Mutating a minibinder against a pectinesterase inhibitor domain

The starting design is a 63-residue helical minibinder modelled against a pectinesterase inhibitor domain-containing protein from rosids. Its first and third helices rest on a largely hydrophobic helical surface of the target, while its second makes no steady contact. Every structure and binding effect described here is predicted by computation, not measured.

Target: MATTVLKNATDNLNYIEGLIKQTPDPQQERALADCAELYIPVVKYVLPQAIEALSRGHYGFAKYNIADVGKQADNCEKGFSGSSAKSPLTDRNKLVRNLSDIVVAIINVLVKG

Starting design: PESEAKEVLAEAMAQLLEARGYSPEYVSEEEFDENFEELDFDKPASFEDFFERFLEKVERDAQ

Computed backbone of the complex, before any changes:
Amino acid sequence: MATTVLKNATDNLNYIEGLIKQTPDPQQERALADCAELYIPVVKYVLPQAIEALSRGHYGFAKYNIADVGKQADNCEKGFSGSSAKSPLTDRNKLVRNLSDIVVAIINVLVKG
Amino acid sequence: PESEAKEVLAEAMAQLLEARGYSPEYVSEEEFDENFEELDFDKPASFEDFFERFLEKVERDAQ
């Protein structure tokens, strides 16, 4: 499950990097670059750490890290609020947020029982 | 995007049942689909309620 979050975050980062190369509007390009800066540590550090923590039964640490992923997806989307053009990432950010929320929810249920 | 979330929910439910000592087969596909359609993806508590309702049903049926 957390590996699915990693796959989607990685896909989003790759997509963002492609869009940066093709975006002529400097305001849009900056918003895209800011999103890349949010997703890079998510892909490189946060999600691998959460996956490792889950394998060791460190559910509190895993949950904190996965909730952070959802927060970064939201922060990426918010970065387009000052732009005259719509975010090109809305559905992709929403998916990462939804997947992170699902993983947090299952962890919460697992630790209660 | 909803189909991918549905697959993750199904996988998560199966893992929850196995962690609690139940077969994933205790959840019928028809019941899962009906409850999935009621989910509010904008409310994270909806996912937690989804898992808890199915777990409670399985525990009740296993008595």

On the binder's first helix, Val8, Leu9, Ala12 and Leu16 cover target Leu99, Ile102, Ile106, Val109 and Leu110. On the third, Phe47 and Phe51 meet target Ile102 from the other side. Polar contacts mark the ends, with binder Glu4 at target Asn8 and binder Glu48 and Glu52 at target Lys112. All mutations are in the binder, and each mutant is built from and compared with the incumbent, the best design so far.

The first mutant is E4K/L9I/D42I. Glu4 hydrogen-bonds to target Asn8, Leu9 packs against target Ile102, and Asp42 grazes target Lys94. This variant shows far poorer predicted binding, and no reliable bound arrangement emerges. Placing lysine near target Lys7 could be unfavorable, as could a beta-branched isoleucine in the first helix.

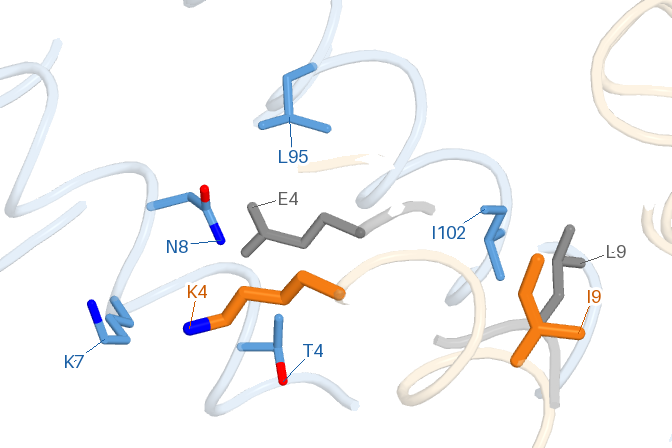
E4K and L9I near target Lys7, Asn8 and Ile102, with old side chains gray, new ones orange and target residues blue. Each close-up shows one of several predicted models, with close polar atoms joined by dashes; only those that persist from model to model count as bonds in the text.

In E4D/A19L/F47L/E48P, Glu4 starts on target Asn8, Ala19 brushes target Leu110, Phe47 lies on target Asp101 and Ile102, and Glu48 meets target Asn108 and Lys112. The change seems to hurt predicted binding badly. The binder cannot be placed with confidence; proline, lacking a backbone NH, may disturb the third helix.

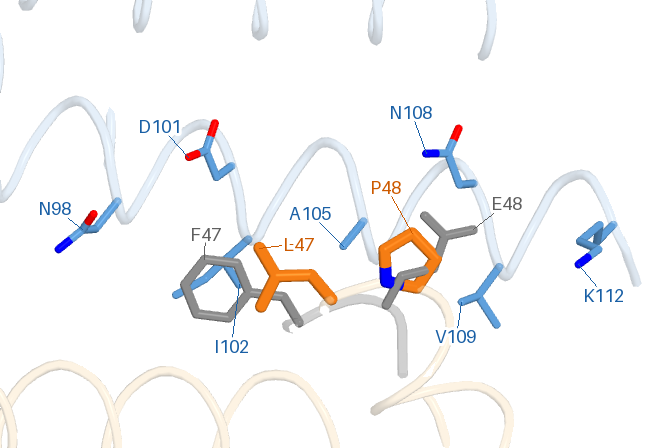
F47L and E48P beside target Asp101, Ile102, Asn108 and Lys112.

E4G/E11M/E52F replaces the Asn8 partner Glu4, along with Glu11, which skims target Met1, and Glu52, which touches target Val109 and pairs with Lys112. With these mutations, the binder is predicted to bind less avidly. Met11 packs against target Met1 and Thr4, and Phe52 against Val109 and Lys112, but this apparently cannot repay the lost hydrogen bond and salt bridge.

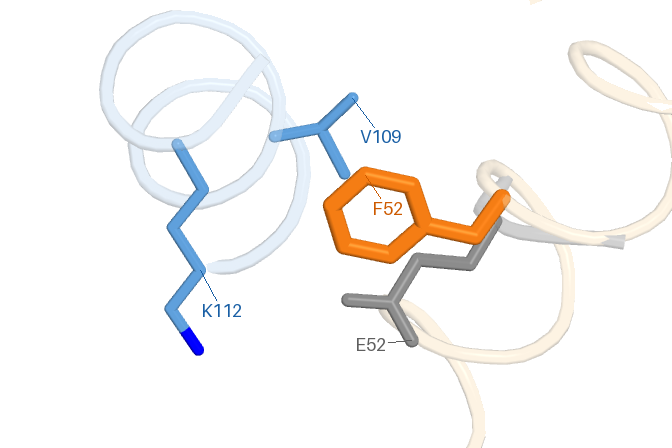
E52F beside target Val109 and Lys112.

A12G/E18R/S28D alters Ala12, which rests on target Met1 and Ile106, and two residues without lasting target contact. It makes predicted binding much stronger and becomes the incumbent. Gly12 only grazes Ile106, while binder Glu4 gains a salt bridge to target Lys7 and Glu48 reaches target Ala105 and Val109. Binder Arg20 loses its hydrogen bond to the Val109 backbone, and Phe51 leaves Ile102. Removing a methyl group may let the helices settle differently, though the distant mutations could contribute.

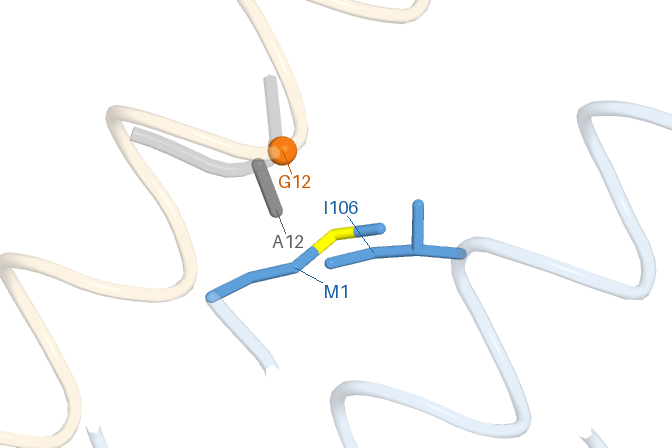
A12G beside target Met1 and Ile106.

In P1S/A5P/F51L, Pro1 starts on target Leu95, Ala5 brushes target Leu99 and Ile102, and Phe51 covers target Ala105 and Ile106. This binder is predicted to outbind the incumbent and replaces it. Ser1 largely releases Leu95, Pro5 packs against both Leu95 and Leu99, and Leu51 adds target Val109. Proline is often tolerated near a helix's beginning, and its ring plausibly suits these leucines.

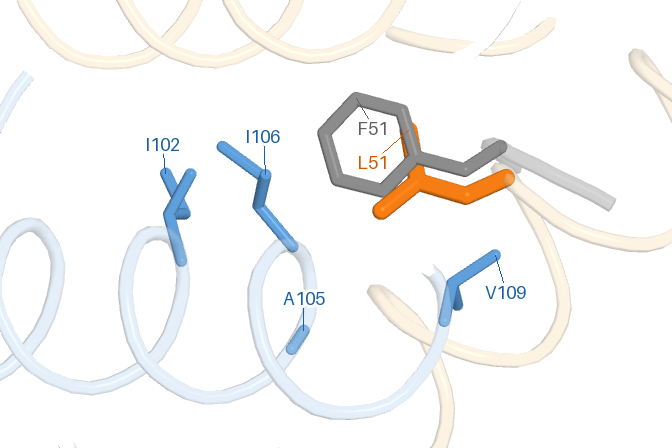
F51L among target Ile102, Ala105, Ile106 and Val109.

E4R/R20K/F47A/E52L changes Glu4, now against target Thr4, Lys7 and Asn8; Arg20, lightly touching target Val109 and Gly113; Phe47, on target Asp101 and Ile102; and Glu52, on target Val109 and Lys112. The variant shows much poorer computed binding. Lys20 hydrogen-bonds to the Gly113 backbone, but Arg4 and Leu52 forfeit their salt bridges, and both Ala47 and binder Pro44 lose Asp101. These losses probably add up.

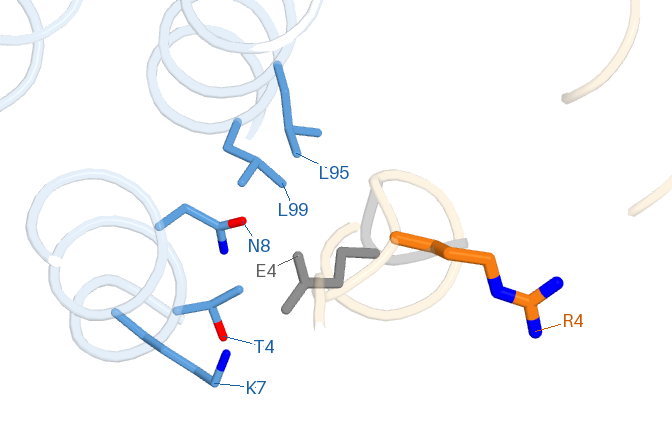
E4R near target Thr4, Lys7, Asn8 and Leu99.

F41D/F47L/E52R takes loop residue Phe41, which leans on target Asn98, together with Phe47 over target Asp101 and Ile102 and Glu52 at target Lys112. The change seems to hurt greatly in the prediction. Leu47 keeps its partners and adds target Ala105, but Asp41 loses contact. Arg52 bonds to the target's Gly113 backbone, and neither it nor binder Glu48 pairs with Lys112. Lost loop packing and charge pairing are likely causes.

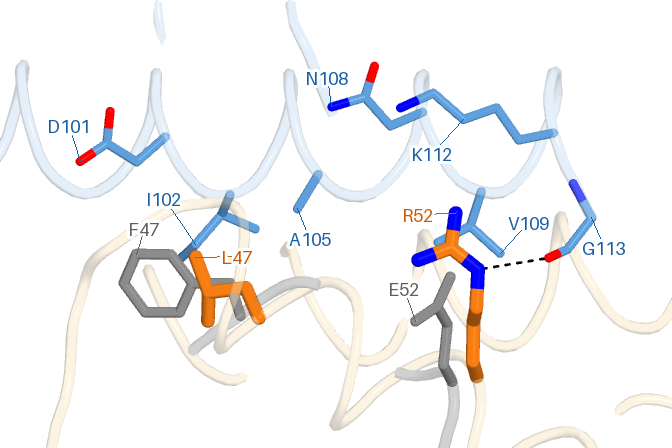
F47L and E52R near target Asp101, Ile102, Lys112 and Gly113.

L16R/F41Y/E52Q alters Leu16, on target Val109 and Leu110, plus Phe41 at target Asn98 and Glu52 at target Lys112. With these mutations, the binder is expected to bind far less avidly. No trustworthy complex results; pushing arginine's charge onto a hydrophobic patch is a plausible culprit.

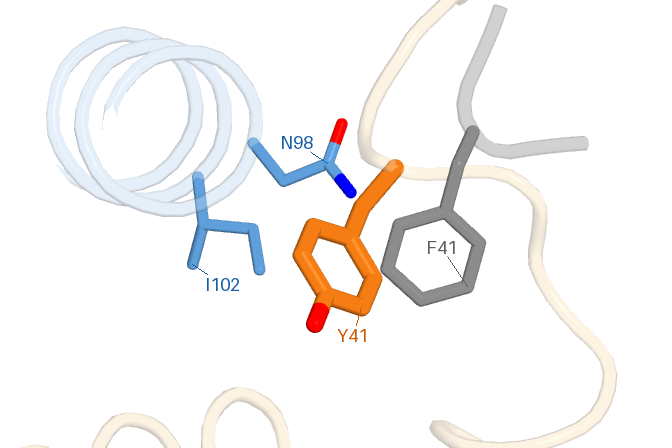
F41Y near target Asn98 and Ile102, overlaid on the earlier design's pose.

In R20W/F41L/P44A/L51F, Arg20 skims target Val109 and Gly113, Phe41 and Pro44 rest on target Asn98 and Asp101 respectively, and Leu51 covers target Ala105, Ile106 and Val109. The combination makes predicted binding far weaker. The binder's placement becomes uncertain, so contacts cannot show which mutation is responsible.

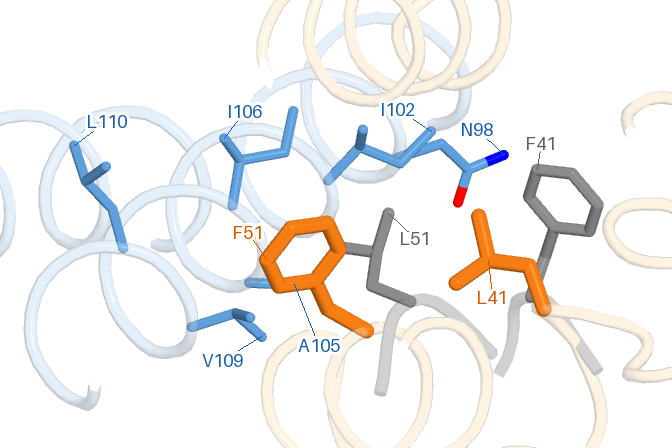
L51F and F41L near target Asn98, Ile102 and Ile106, overlaid on the earlier design's pose.

E4T/A19G/F47S/E52W changes Glu4 at target Lys7 and Asn8, Ala19 beside target Leu110, Phe47 on target Asp101 and Ile102, and Glu52 at target Lys112. This binder is predicted to fall far short of the incumbent. It shifts on the target, both mutated glutamates' salt bridges vanish, and Ser47 and binder Pro44 lose Asp101. Trp52 packs against target Val109 and Lys112, but bulk appears a poor substitute for the lost contacts.

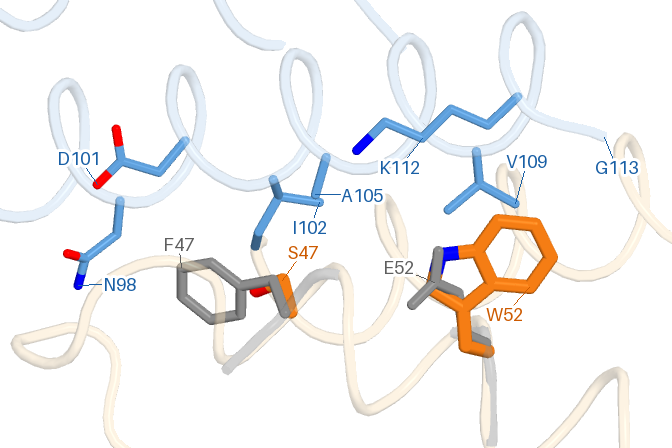
E52W and F47S near target Asp101, Ile102, Val109 and Lys112.

N35W changes a second-helix residue with no persistent target contact. The variant shows better predicted binding and becomes the incumbent. Trp35 also stays clear of the target, so contacts do not explain the gain.

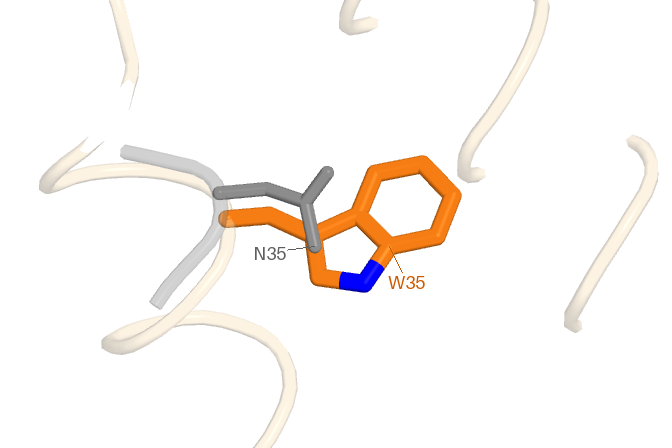
N35W, with no target residue near enough to draw.

In Q15I/Y26L/E31A/F54M, only Gln15 reaches the target, grazing Met1 and Leu110. The change seems to help predicted binding, and this mutant takes over. Ile15 packs against both residues, while binder Glu48 trades packing on target Asn108 for Val109. A hydrocarbon side chain should suit methionine and leucine better than an amide, although its effect is not isolated.

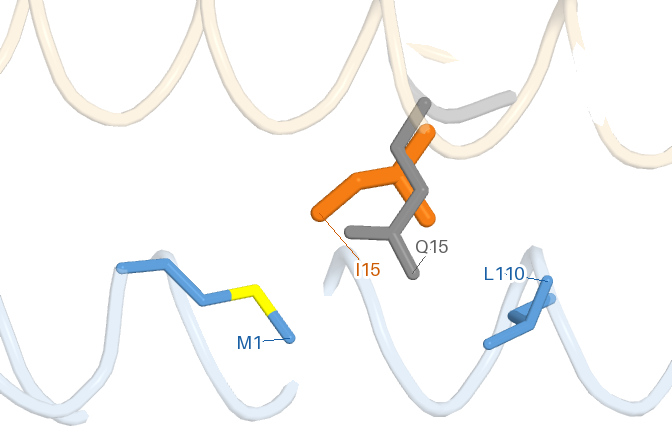
Q15I beside target Met1 and Leu110.

R20E/F41Y/F47S replaces Arg20 near target Val109 and Gly113, Phe41 on target Asn98, and Phe47 on target Asp101 and Ile102. With these mutations, the binder is predicted to bind much less avidly. No dependable binding mode appears. Serine offers little of phenylalanine's surface, and glutamate may be unwelcome near the target's carboxyl end.

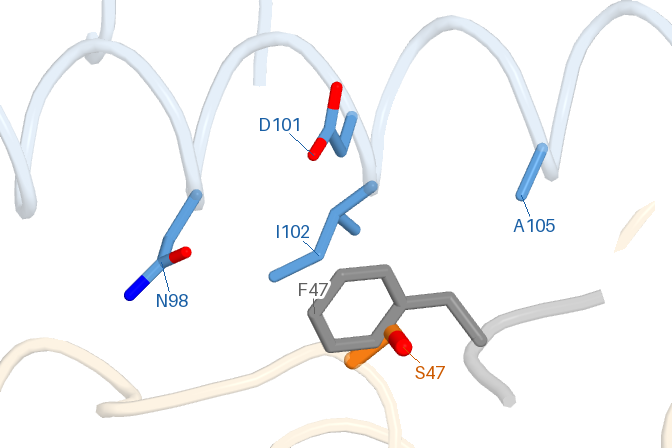
F47S near target Asn98, Asp101, Ile102 and Ala105.

In P5S/E11M/L51V, Pro5 starts on target Leu95 and Leu99, Glu11 now hydrogen-bonds to the target's Met1 backbone, and Leu51 spans target Ala105, Ile106 and Val109. The combination makes computed binding weaker. Ser5 and Met11 make only glancing contacts, Val51 misses Ala105, and binder Ile15 loses target Leu110. Looser packing is the likely reason.

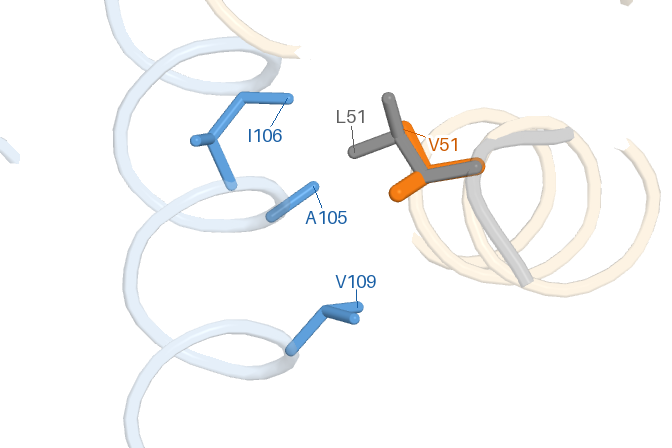
L51V beside target Ala105, Ile106 and Val109.

E25S/W35N/E37A/D49R involves only residues lacking regular target contact. This binder is predicted to roughly match the incumbent, which stays. The new residues remain off the interface. Since Asn35 returns without evident cost, tryptophan's benefit may depend on context or be offset here.

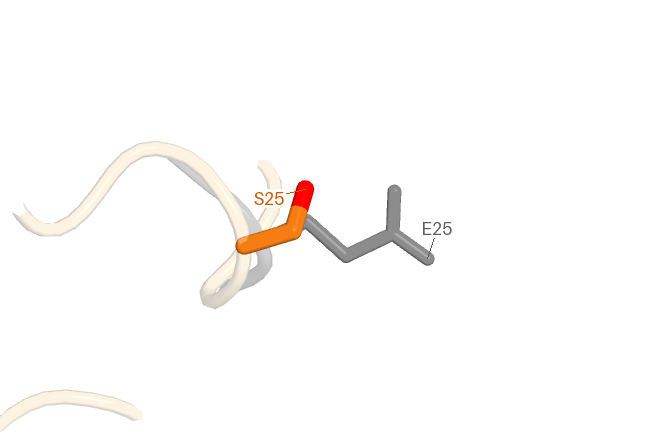
E25S, with no target residue within drawing range.

E11D shortens the side chain that packs against target Met1 and bonds to its backbone. The variant shows essentially unchanged predicted binding and is not kept. Asp11 merely brushes Met1, suggesting that this hydrogen bond contributes little.

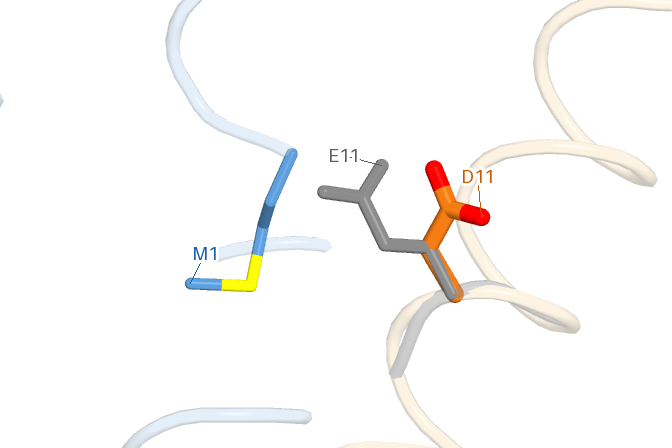
E11D beside target Met1.

E48K reverses the charge of a residue that hydrogen-bonds to target Asn108, packs against Val109 and pairs with Lys112. The change seems to do almost nothing to predicted binding, so the incumbent stands. Lys48 loses those contacts and sits near the like-charged Lys112. Perhaps solvent screens the repulsion, or binder Glu52 suffices as a partner.

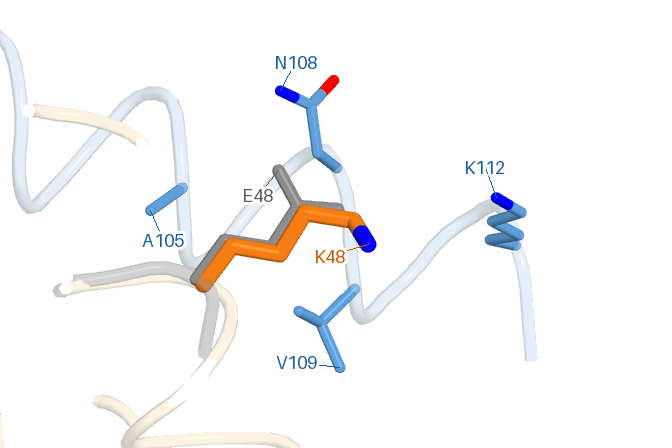
E48K near target Asn108, Val109 and Lys112.

L51F restores the original residue where Leu51 covers target Ala105, Ile106 and Val109. With L51F, the binder is expected to bind much as before, and leucine is retained. Phe51 adds target Ile102 and binder Glu48 gains packing, while binder Glu52 leaves Val109. Either side chain evidently fits, hinting that the gain from P1S/A5P/F51L came from the binder's amino end.

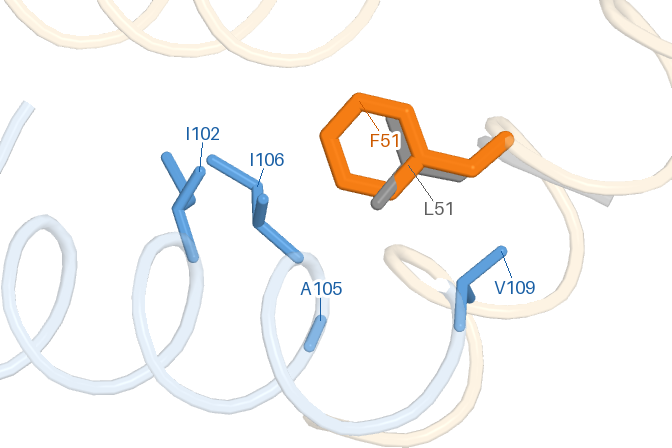
L51F among target Ile102, Ala105, Ile106 and Val109.

L16F/R20W/E48R changes Leu16 on target Val109 and Leu110, Arg20 near target Gly113, and Glu48 at target Asn108 and Lys112. It makes predicted binding far weaker, leaving no convincing complex. Since position 48 tolerates lysine, crowding by the two aromatic rings is the likelier cause.

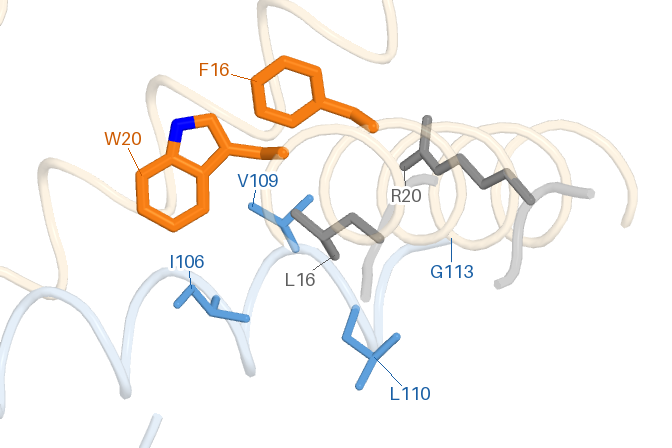
L16F and R20W near target Val109, Leu110 and Gly113, overlaid on the earlier design's pose.

The best design is therefore the one reached with Q15I/Y26L/E31A/F54M, which also carries A12G/E18R/S28D, P1S/A5P/F51L and N35W. Its modelled interface is confident, and it is predicted to bind far better than the start.

Final design: SESEPKEVLAEGMAILLRARGYSPELVDEEAFDEWFEELDFDKPASFEDFLERMLEKVERDAQ

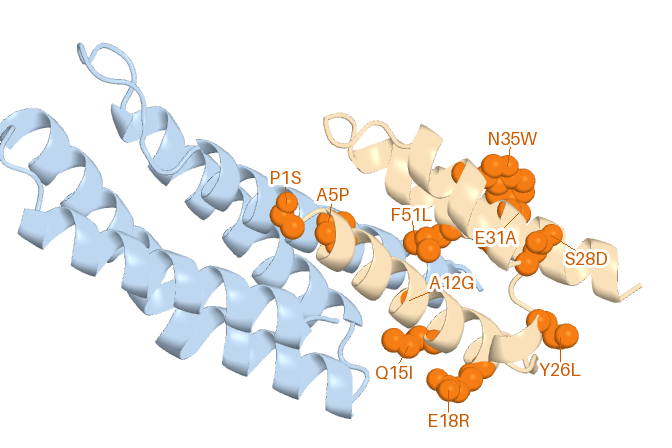
The final complex, with the target pale blue, the binder pale orange and side chains that differ from the start as orange spheres.

For this target, the predictions favor close hydrophobic coverage from Leu95 to Leu110. On the binder's first helix, that means Pro5, Val8, Leu9, Ile15 and Leu16, with tiny glycine at position 12. Opposite them, Phe41, Pro44 and Phe47 cover target Asn98, Asp101 and Ile102, and position 51 accepts leucine or phenylalanine. At the ends, the predictions favor binder Glu4 facing target Lys7 and Asn8, and Glu52 facing Lys112. Binder positions 11 and 48 are more forgiving, tolerating aspartate and lysine respectively.

The predictions discourage replacing those two end glutamates, shrinking Phe47, altering Phe41 or Arg20, putting charge or extra bulk at position 16, and placing proline at 48. Each of these changes appears only alongside others, so the warnings rest on combinations, and no single mutation's cost is established.